User: How does a nanobody grip a mostly helical surface where acidic side chains lie close to an arginine and several tyrosines? Charged groups are costly to take out of water, while nonpolar surface favors burial. The target is a DUF7660 domain-containing protein from Flavobacteriaceae, possibly just one domain of it.

Target: MINIHSRKEFINFLEGLLKEYPENWENHKMEDFLEAMIRYSDAVQQYYKNTDQGINADEAQWKVFADIIKGASMYE

Starting nanobody: DVQLVESGGGLVQAGGSLRLSCAASGFTFSRAVMYWGRQAPGKGREWVSDIGGLTRRKYYASSVKGRFTISRDNAKNTLYLQMNNLKPEDTALYYCVKKGLKGFPGFTDVWGQGTQVTVSS

Predicted starting complex, target first:
């Protein structure tokens, strides 16, 4: 689980994702990445329900953004 | 409920053509990545081609590239596969698939019932 509650932690998270590129990223085209962002954004509330996280994805927060970005980059 | 209903399969001679259709419902079709898979007799399931939802970017397995064309009509919630220059090795049960989301539990791929394509020599 990603546990990010601040802008500083989100920056560190992005730096970590960058270190995984390109070998550990599934999406290498910007269009494919953005489409995956849409799909993960659409599913993320149900993901929190499926994993009992108690997070309201309709409220903007660093953890929600990080979970979506990780899905779209590394998982697809 | 996600529902995927394939049609358009049949018996065709080598060199012939078929157009497969998949009627989709129960989800926002335009946001989904869709693909065709197939399963030849005695073999495992094989990815054939996928198409992005909004991007409409298309990808093909090397075995079908240049012969098959994937397309979609988001207004009609329909996925298509145009298959030209068919070969006996294309004989398989063809499936319409809604791509799942890796890393998110409960979002596995959803497969239709399939439509049979048989290519005679």
């Amino acid at each position: 689980m990603i546990n990010i509650h601040s802008r500083k932690e989100f920056i560190n998270f992005l730096e970590g994702l960058l270190k995984e590129y390109p070998e550990n990223w599934e999406n290498h085209k910007m269009e494919d990445f953005l489409e995956a962002m849409i799909r993960y954004s659409d599913a993320v509330q149900q993901y929190y329900k499926n994993t009992d996280q108690g997070i309201n994805a309709d409220e903007a927060q660093w953890k929600v953004f990080a979970d979506i970005i990780k899905g779209a980059s590394m998982y697809e | 409920d996600v529902q995927l209903v394939e049609s358009g399969g049949g018996l065709v001679q080598a060199g012939g053509s078929l157009r497969l259709s998949c009627a989709a419902s129960g989800f926002t079709f335009s946001r989904a990545v869709m693909y065709w898979g197939r399963q030849a007799p005695g073999k495992g399931r094989e990815w054939v081609s996928d198409i992005g939802g909004l991007t409409r970017r298309k990808y093909y397995a090397s075995s079908v590239k240049g012969r098959f064309t994937i397309s979609r009509d988001n207004a009609k919630n329909t996925l298509y596969l145009q298959m030209n220059n068919l070969k006996p090795e294309d004989t398989a049960l063809y499936y319409c698939v809604k791509k799942g989301l890796k890393g998110f539990p409960g979002f596995t791929d959803v497969w239709g019932q399939g439509t049979q394509v048989t290519v005679s020599s």

Model: The starting design divides the job among its binding loops. In CDR1, Arg31 forms a salt bridge with target Asp42. CDR2 meets target Glu31, Asp32 and Glu35. CDR3 lays Leu101, Phe104, Pro105 and Phe107 along the helix bearing target Tyr40 and Tyr47, while its Lys99 pairs with target Glu76. All structures and effects here are predicted, and none comes from a binding measurement.

Numbering runs sequentially along each chain, without an antibody scheme. Each variant is compared with its parent, the best design so far.

User: Do A32Y and Y59K sacrifice predicted binding strength?

Model: No, predicted strength improves. In CDR1, Ala32 has no steady partner, whereas Tyr32 rests against target Arg39 and Asp42 and hydrogen-bonds to the latter. In CDR2, Lys59 gives up Tyr59's hydrogen bond to target Asp32, and binder Val33 and Gly100 loosen from target Arg39. The new tyrosine's reach plausibly outweighs these losses, though neither change is tested alone. Both carry forward.

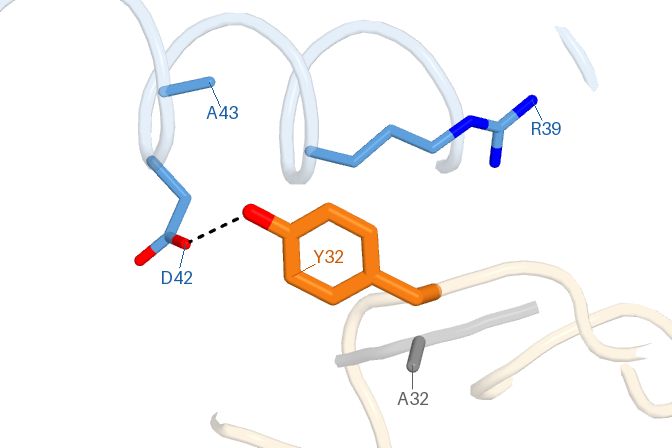
A32Y is shown with the old side chain in gray, the new one in orange, and target Arg39, Asp42 and Ala43 in blue. In every panel, a dashed line is a polar contact in that particular model; the text counts only contacts that most of the models share.

User: What do R31L and F104V do to modelled affinity?

Model: They reduce it greatly in the prediction. The parent's Arg31 pairs with target Asp42, and its CDR3 Phe104 nestles among target Tyr40, Ala43, Val44 and Tyr47. The variant cannot be placed reliably, so its contacts are unknown. Losing the charge, the broad ring or both could be responsible.

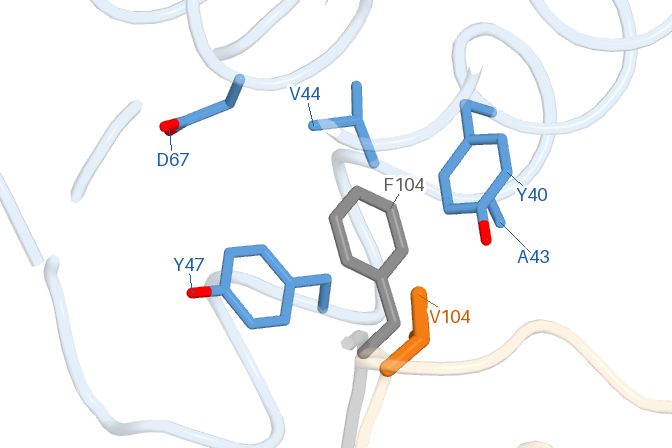
F104V is shown with target Tyr40, Ala43, Val44, Tyr47 and Asp67.

User: Say whether T55S with F104N raises predicted binding.

Model: It doesn't; predicted binding falls sharply. The parent's Thr55, in CDR2, touches target Glu31 and hydrogen-bonds to Glu35. Serine keeps the hydroxyl but lacks the methyl, while asparagine puts a small polar amide in place of the Phe104 ring. Again no dependable arrangement emerges. Removal of that ring is a shared suspect, without being isolated.

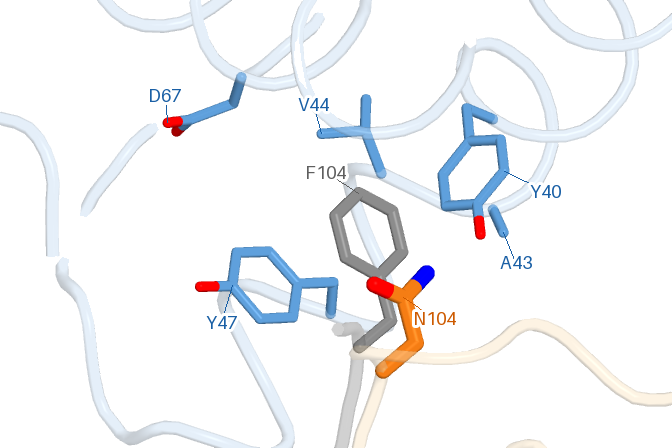
F104N is shown with target Tyr40, Ala43, Val44, Tyr47 and Asp67.

User: Would G52K disrupt binding in the model?

Model: No, it enhances predicted binding. Gly52 in CDR2 only grazes target Glu35, but Lys52 forms a salt bridge with target Asp32 and a hydrogen bond with Asn27. These apparently outweigh its closeness to the positive target Arg39. As the only change, G52K earns the credit and joins the parent.

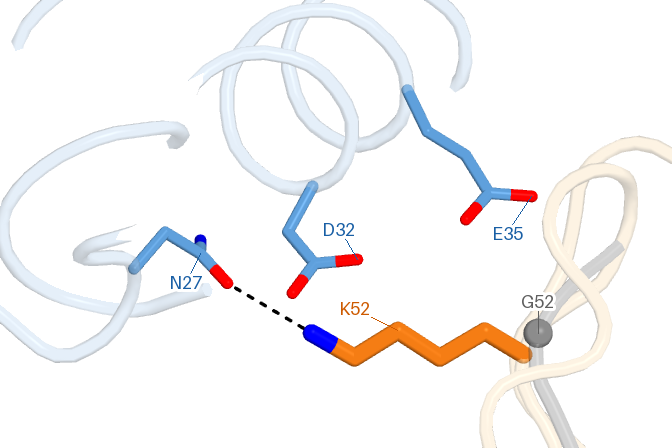
G52K is shown with target Asn27, Asp32 and Glu35.

User: Is predicted binding lost with R31K and F107K?

Model: Yes, it is predicted to decline steeply. Lys31 preserves the arginine's contacts with target Ile38 and Asp42, including the salt bridge. In CDR3, Phe107 lies against target Ala43, Gln46 and Tyr47, whereas Lys107 only skims the helix. Binder Pro105 also loses target Asn50 and Thr51. This suggests that a flexible, charged chain replaces the ring poorly, although R31K may contribute.

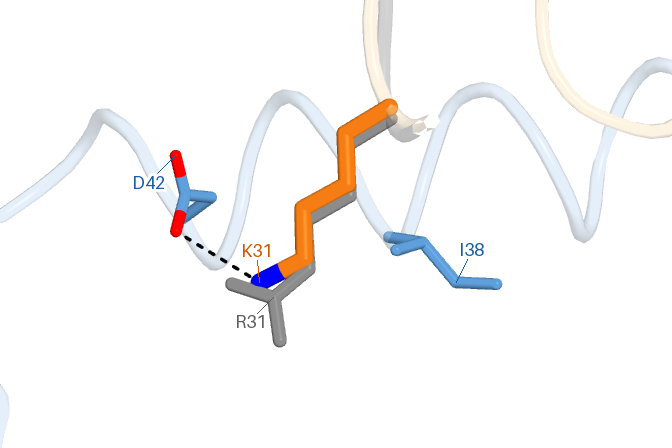
R31K is shown with target Ile38 and Asp42.

User: Would you expect R31Y and K102P to destabilize the complex?

Model: No, the complex is predicted to be more stable. Tyr31 stays against target Ile38 and Asp42 without the salt bridge. In CDR3, Pro102 keeps the lysine's contact with target Tyr75, and the backbone hydrogen bond to target Tyr40 passes to binder Gly103. Binder Lys52 also gains a salt bridge with target Glu76. The tyrosine may offer a better surface, or proline may stiffen the loop. Both changes are kept.

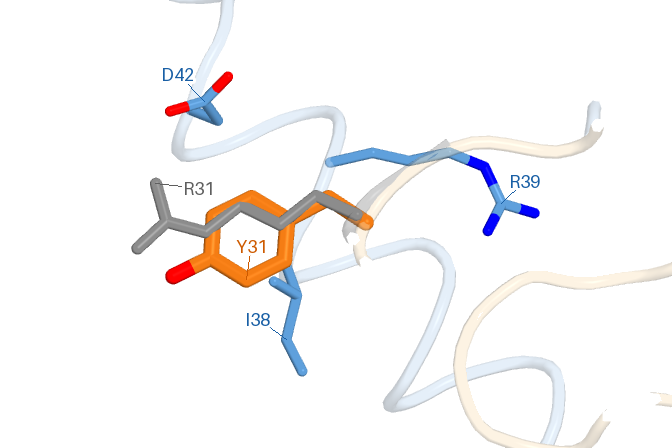
R31Y is shown with target Ile38, Arg39 and Asp42.

User: Do Y32K and L101F cost predicted binding strength?

Model: Yes, computed strength drops. Lys32 loses the tyrosine's hold on target Arg39 and Asp42. In CDR3, Phe101 keeps the leucine's contacts with target Arg39 and Tyr40 and adds Ala43, but binder Lys52 loses its salt bridge to target Asp32. The added contact seems insufficient to repay those losses.

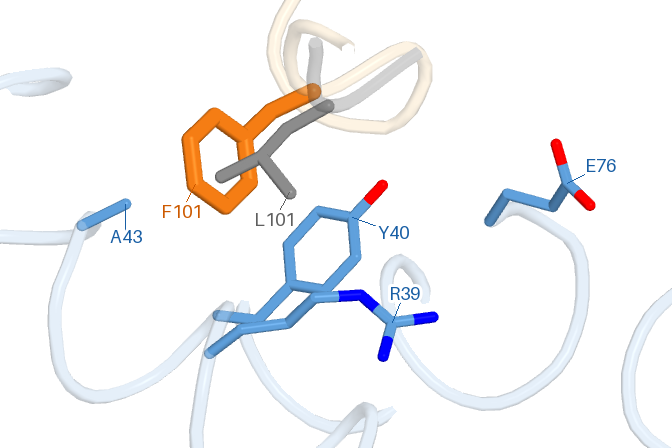
L101F is shown with target Arg39, Tyr40, Ala43 and Glu76.

User: What happens to computed affinity with R57W and F104Y?

Model: It is predicted to fall. Arg57 in CDR2 forms salt bridges with target Glu31 and Asp32, while neutral Trp57 finds no lasting partner. Tyr104 retains most of the phenylalanine's contacts and hydrogen-bonds to the backbone of target Asp67. Lost charge pairing is the likelier cause, leaving the effect of Tyr104 itself unsettled.

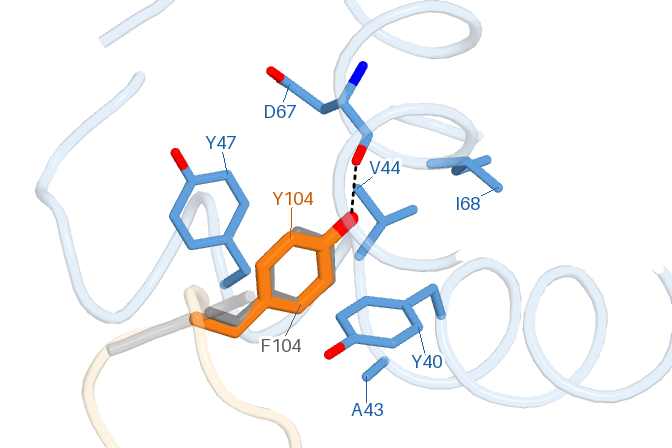
F104Y is shown with target Tyr40, Ala43, Val44, Tyr47, Asp67 and Ile68.

User: Tell me whether G53A with L101Y raises modelled binding.

Model: It doesn't; modelled binding is far weaker. Ala53 in CDR2 keeps the glycine's backbone hydrogen bond to target Glu35, and Tyr101 adds target Ala43 to the leucine's contacts. However, the salt bridges from binder Lys52 to target Asp32 and from binder Lys99 to target Glu76 disappear. Extra bulk at either position may shift the loops away from their charged partners.

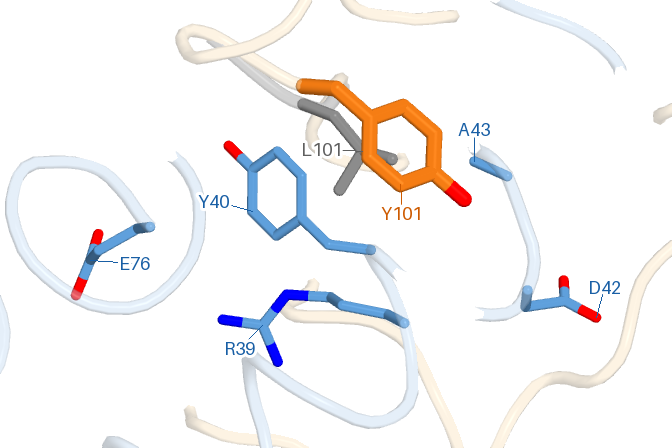
L101Y is shown with target Arg39, Tyr40, Asp42, Ala43 and Glu76.

User: Would Y32N and P102F disrupt predicted binding?

Model: Yes, binding is expected to weaken. Asn32 only brushes target Arg39 and lacks the tyrosine's hydrogen bond to Asp42, perhaps because it is too short. Phe102 still meets target Tyr75 and takes over the backbone bond to target Tyr40 from binder Gly103. The clearer loss is at position 32, though removing proline could also matter.

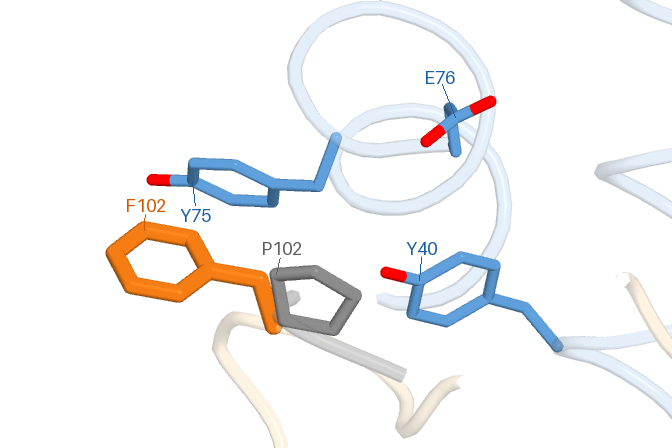
P102F is shown with target Tyr40, Tyr75 and Glu76.

User: Is modelled binding lost with K99R and L101V?

Model: Yes, modelled binding declines. In CDR3, Arg99 maintains the salt bridge to target Glu76. The shorter Val101 touches target Tyr40 and Ala43 but gives up the leucine's contact with Arg39. Binder Lys52 loses target Glu76, and binder Gly103 loses its bond to target Tyr40. Even conservative changes seem able to unsettle their neighbors.

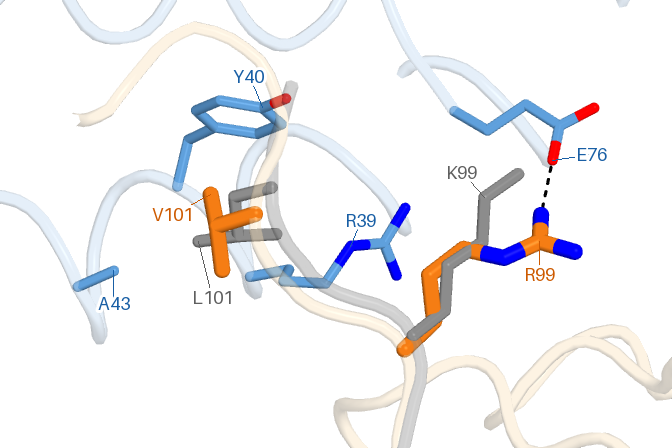
L101V and K99R are shown with target Arg39, Tyr40, Ala43 and Glu76.

User: Would you expect Y31A and V33E to destabilize the complex?

Model: Yes, a large destabilization is predicted. Ala31 touches target Arg39 but abandons the tyrosine's contacts with Ile38 and Asp42. Also in CDR1, Val33 hardly reaches target Arg39, and its replacement puts a negative charge near target Glu76. Binder Lys52 loses its salt bridge to target Asp32 as well. Lost surface and charge repulsion probably combine.

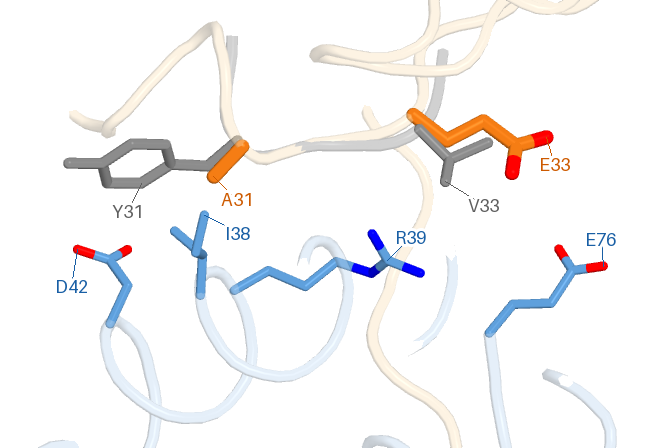
Y31A and V33E are shown with target Ile38, Arg39, Asp42 and Glu76.

User: Do S30Q and Y31T sacrifice computed binding strength?

Model: Yes, predicted strength decreases. Ser30 in CDR1 has no stable contact, and Gln30 scarcely reaches target Glu35. Thr31 keeps target Ile38 and gains a backbone hydrogen bond to Arg39, but loses Asp42. A small branched side chain may cover this stretch less well than a ring.

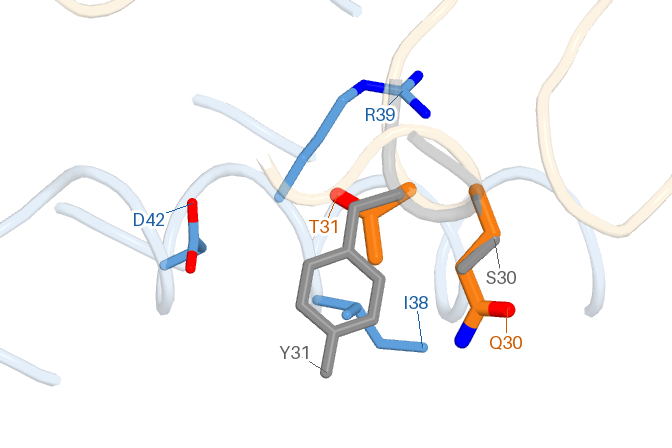
Y31T and S30Q are shown with target Ile38, Arg39 and Asp42.

User: What do K52G and G53Y do to predicted affinity?

Model: They lower it in the model. Returning to Gly52 removes the salt bridges to target Asp32 and Glu76. Tyr53 keeps its backbone bond and leans on target Glu35 and Ile38, but binder Thr55 loses its hydrogen bonds to that glutamate. The result fits the earlier benefit of Lys52, with crowding by Tyr53 another possible cost.

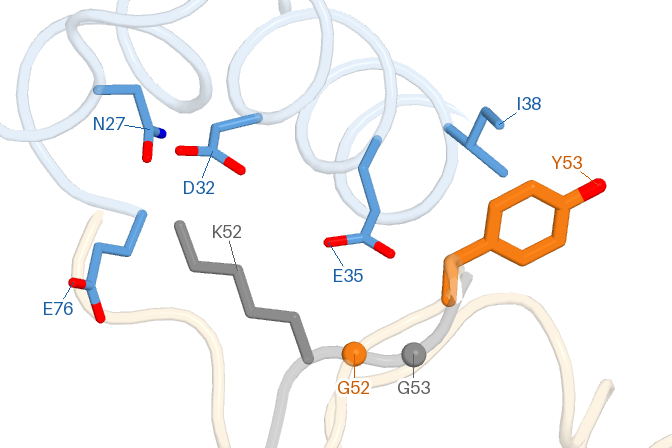
K52G and G53Y are shown with target Asn27, Asp32, Glu35, Ile38 and Glu76.

User: Say whether V33I with R57K raises computed binding.

Model: It does; predicted binding strengthens. Where Val33 only grazes target Arg39, the larger Ile33 settles against both Arg39 and Glu76. Lys57 preserves the salt bridges to target Glu31 and Asp32 without the arginine's closeness to the positive target Lys29. Binder Lys52 trades its pairing with target Glu76 for contact with Glu35. Better filling and less repulsion could each help, and both changes enter the parent.

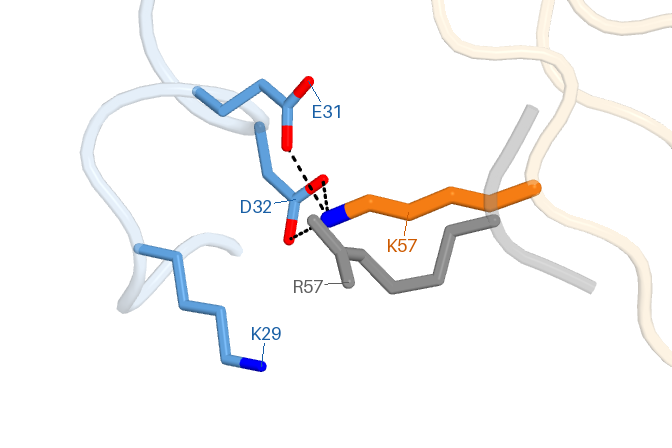
R57K is shown with target Lys29, Glu31 and Asp32.

User: Would Y32K and P105W disrupt modelled binding?

Model: Yes, severe disruption is predicted. This time Lys32 touches target Arg39 and forms a salt bridge with Asp42, replacing the tyrosine's hydrogen bond. In CDR3, Pro105 rests on target Tyr47, whereas Trp105 engages Asn50 instead. Binder Lys52 and Thr55 also lose contacts with target Glu35. The new charge pair apparently cannot offset the altered fit.

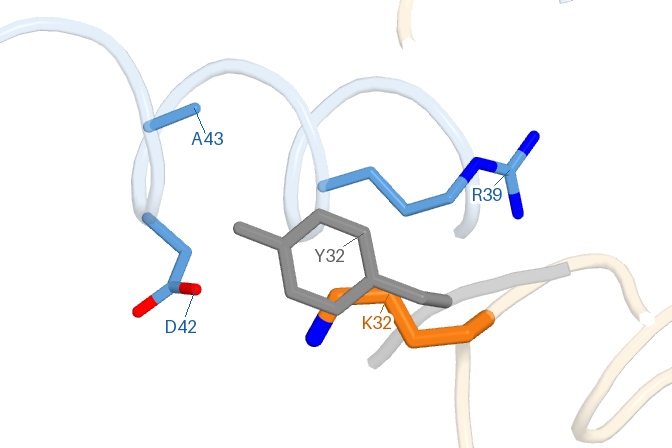
Y32K is shown with target Arg39, Asp42 and Ala43.

User: Is computed binding lost with Y31H and G53K?

Model: Yes, computed binding falls a long way. His31 retains target Ile38 and Asp42, adding a hydrogen bond to the latter, and Lys53 keeps the backbone bond to target Glu35 without forming a salt bridge. Target Glu76 loses its contact with binder Ile33 and a salt bridge that binder Lys59 makes in the parent. These differences do not readily explain so large a drop.

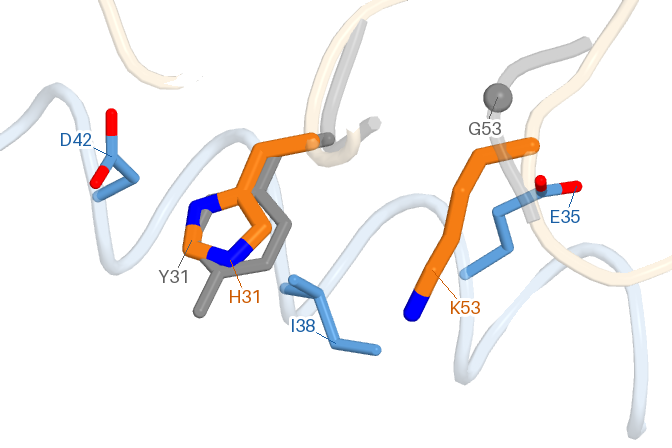
Y31H and G53K are shown with target Glu35, Ile38 and Asp42.

User: Would you expect Y31I and F104K to make the complex less stable?

Model: Yes, it is predicted to be much less stable. Ile31 keeps the tyrosine's partners and adds target Arg39. Lys104 still touches target Tyr40 and Tyr47 but loses the ring's contacts with Ala43, Val44 and Asp67. Placing a charge on this largely nonpolar patch is probably costly, though Y31I may share the blame.

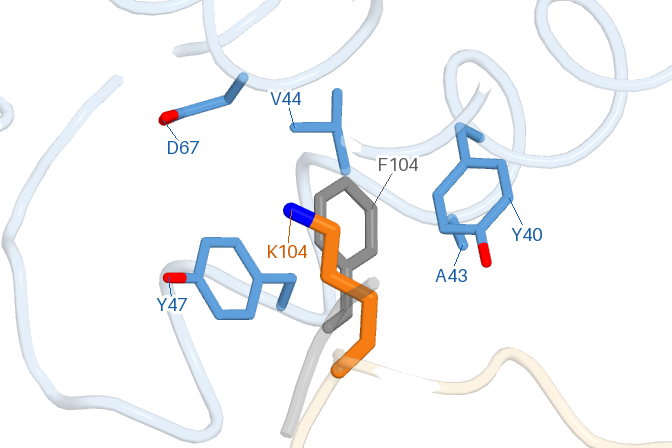
F104K is shown with target Tyr40, Ala43, Val44, Tyr47 and Asp67.

User: Which design comes out best overall?

Model: The one carrying R31Y, A32Y, V33I, G52K, R57K, Y59K and K102P. It is predicted to bind far better than the starting nanobody, and its interface is modelled with confidence.

Final nanobody: DVQLVESGGGLVQAGGSLRLSCAASGFTFSYYIMYWGRQAPGKGREWVSDIKGLTRKKKYASSVKGRFTISRDNAKNTLYLQMNNLKPEDTALYYCVKKGLPGFPGFTDVWGQGTQVTVSS

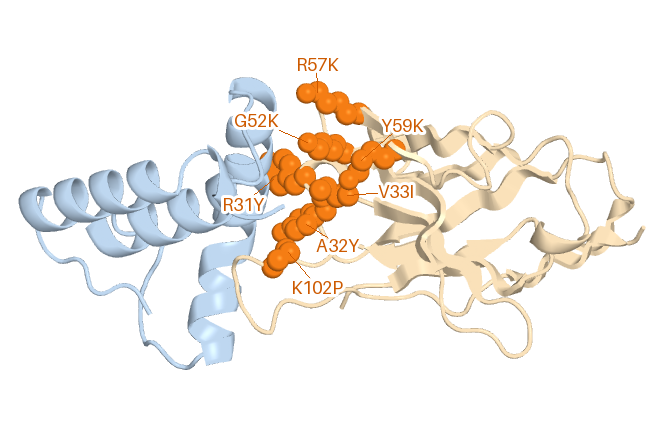
The whole final complex is shown with the target in pale blue, the binder in pale orange, and side chains that differ from the start as orange spheres.

User: What does this target want from a binder?

Model: The predictions favor positive charges placed where they reach the target's acids. Binder Lys52 pairs with target Asp32, binder Lys57 with target Glu31 and Asp32, and binder Lys59 and Lys99 with target Glu76. The CDR2 backbone and Thr55 hold target Glu35, and every variant that enlarges binder Gly53 fares worse.

Around target Ile38, Arg39 and Asp42, they favor uncharged bulk from binder Tyr31, Tyr32 and Ile33, with Tyr32 supplying a hydrogen bond. In CDR3 they favor nonpolar side chains: Leu101 against target Arg39 and Tyr40, Phe104 among target Tyr40, Ala43, Val44 and Tyr47, and Phe107 beside target Gln46. Binder Pro102 and Pro105 rest on target tyrosines.

Only Lys52 is tested alone, so the other preferences are inferred from contacts and paired changes. Within that limit, the predictions argue against small or charged replacements for the binder's interface rings, aromatic bulk at 101, an acid at 33, and removing the positive charge at 52 or 57.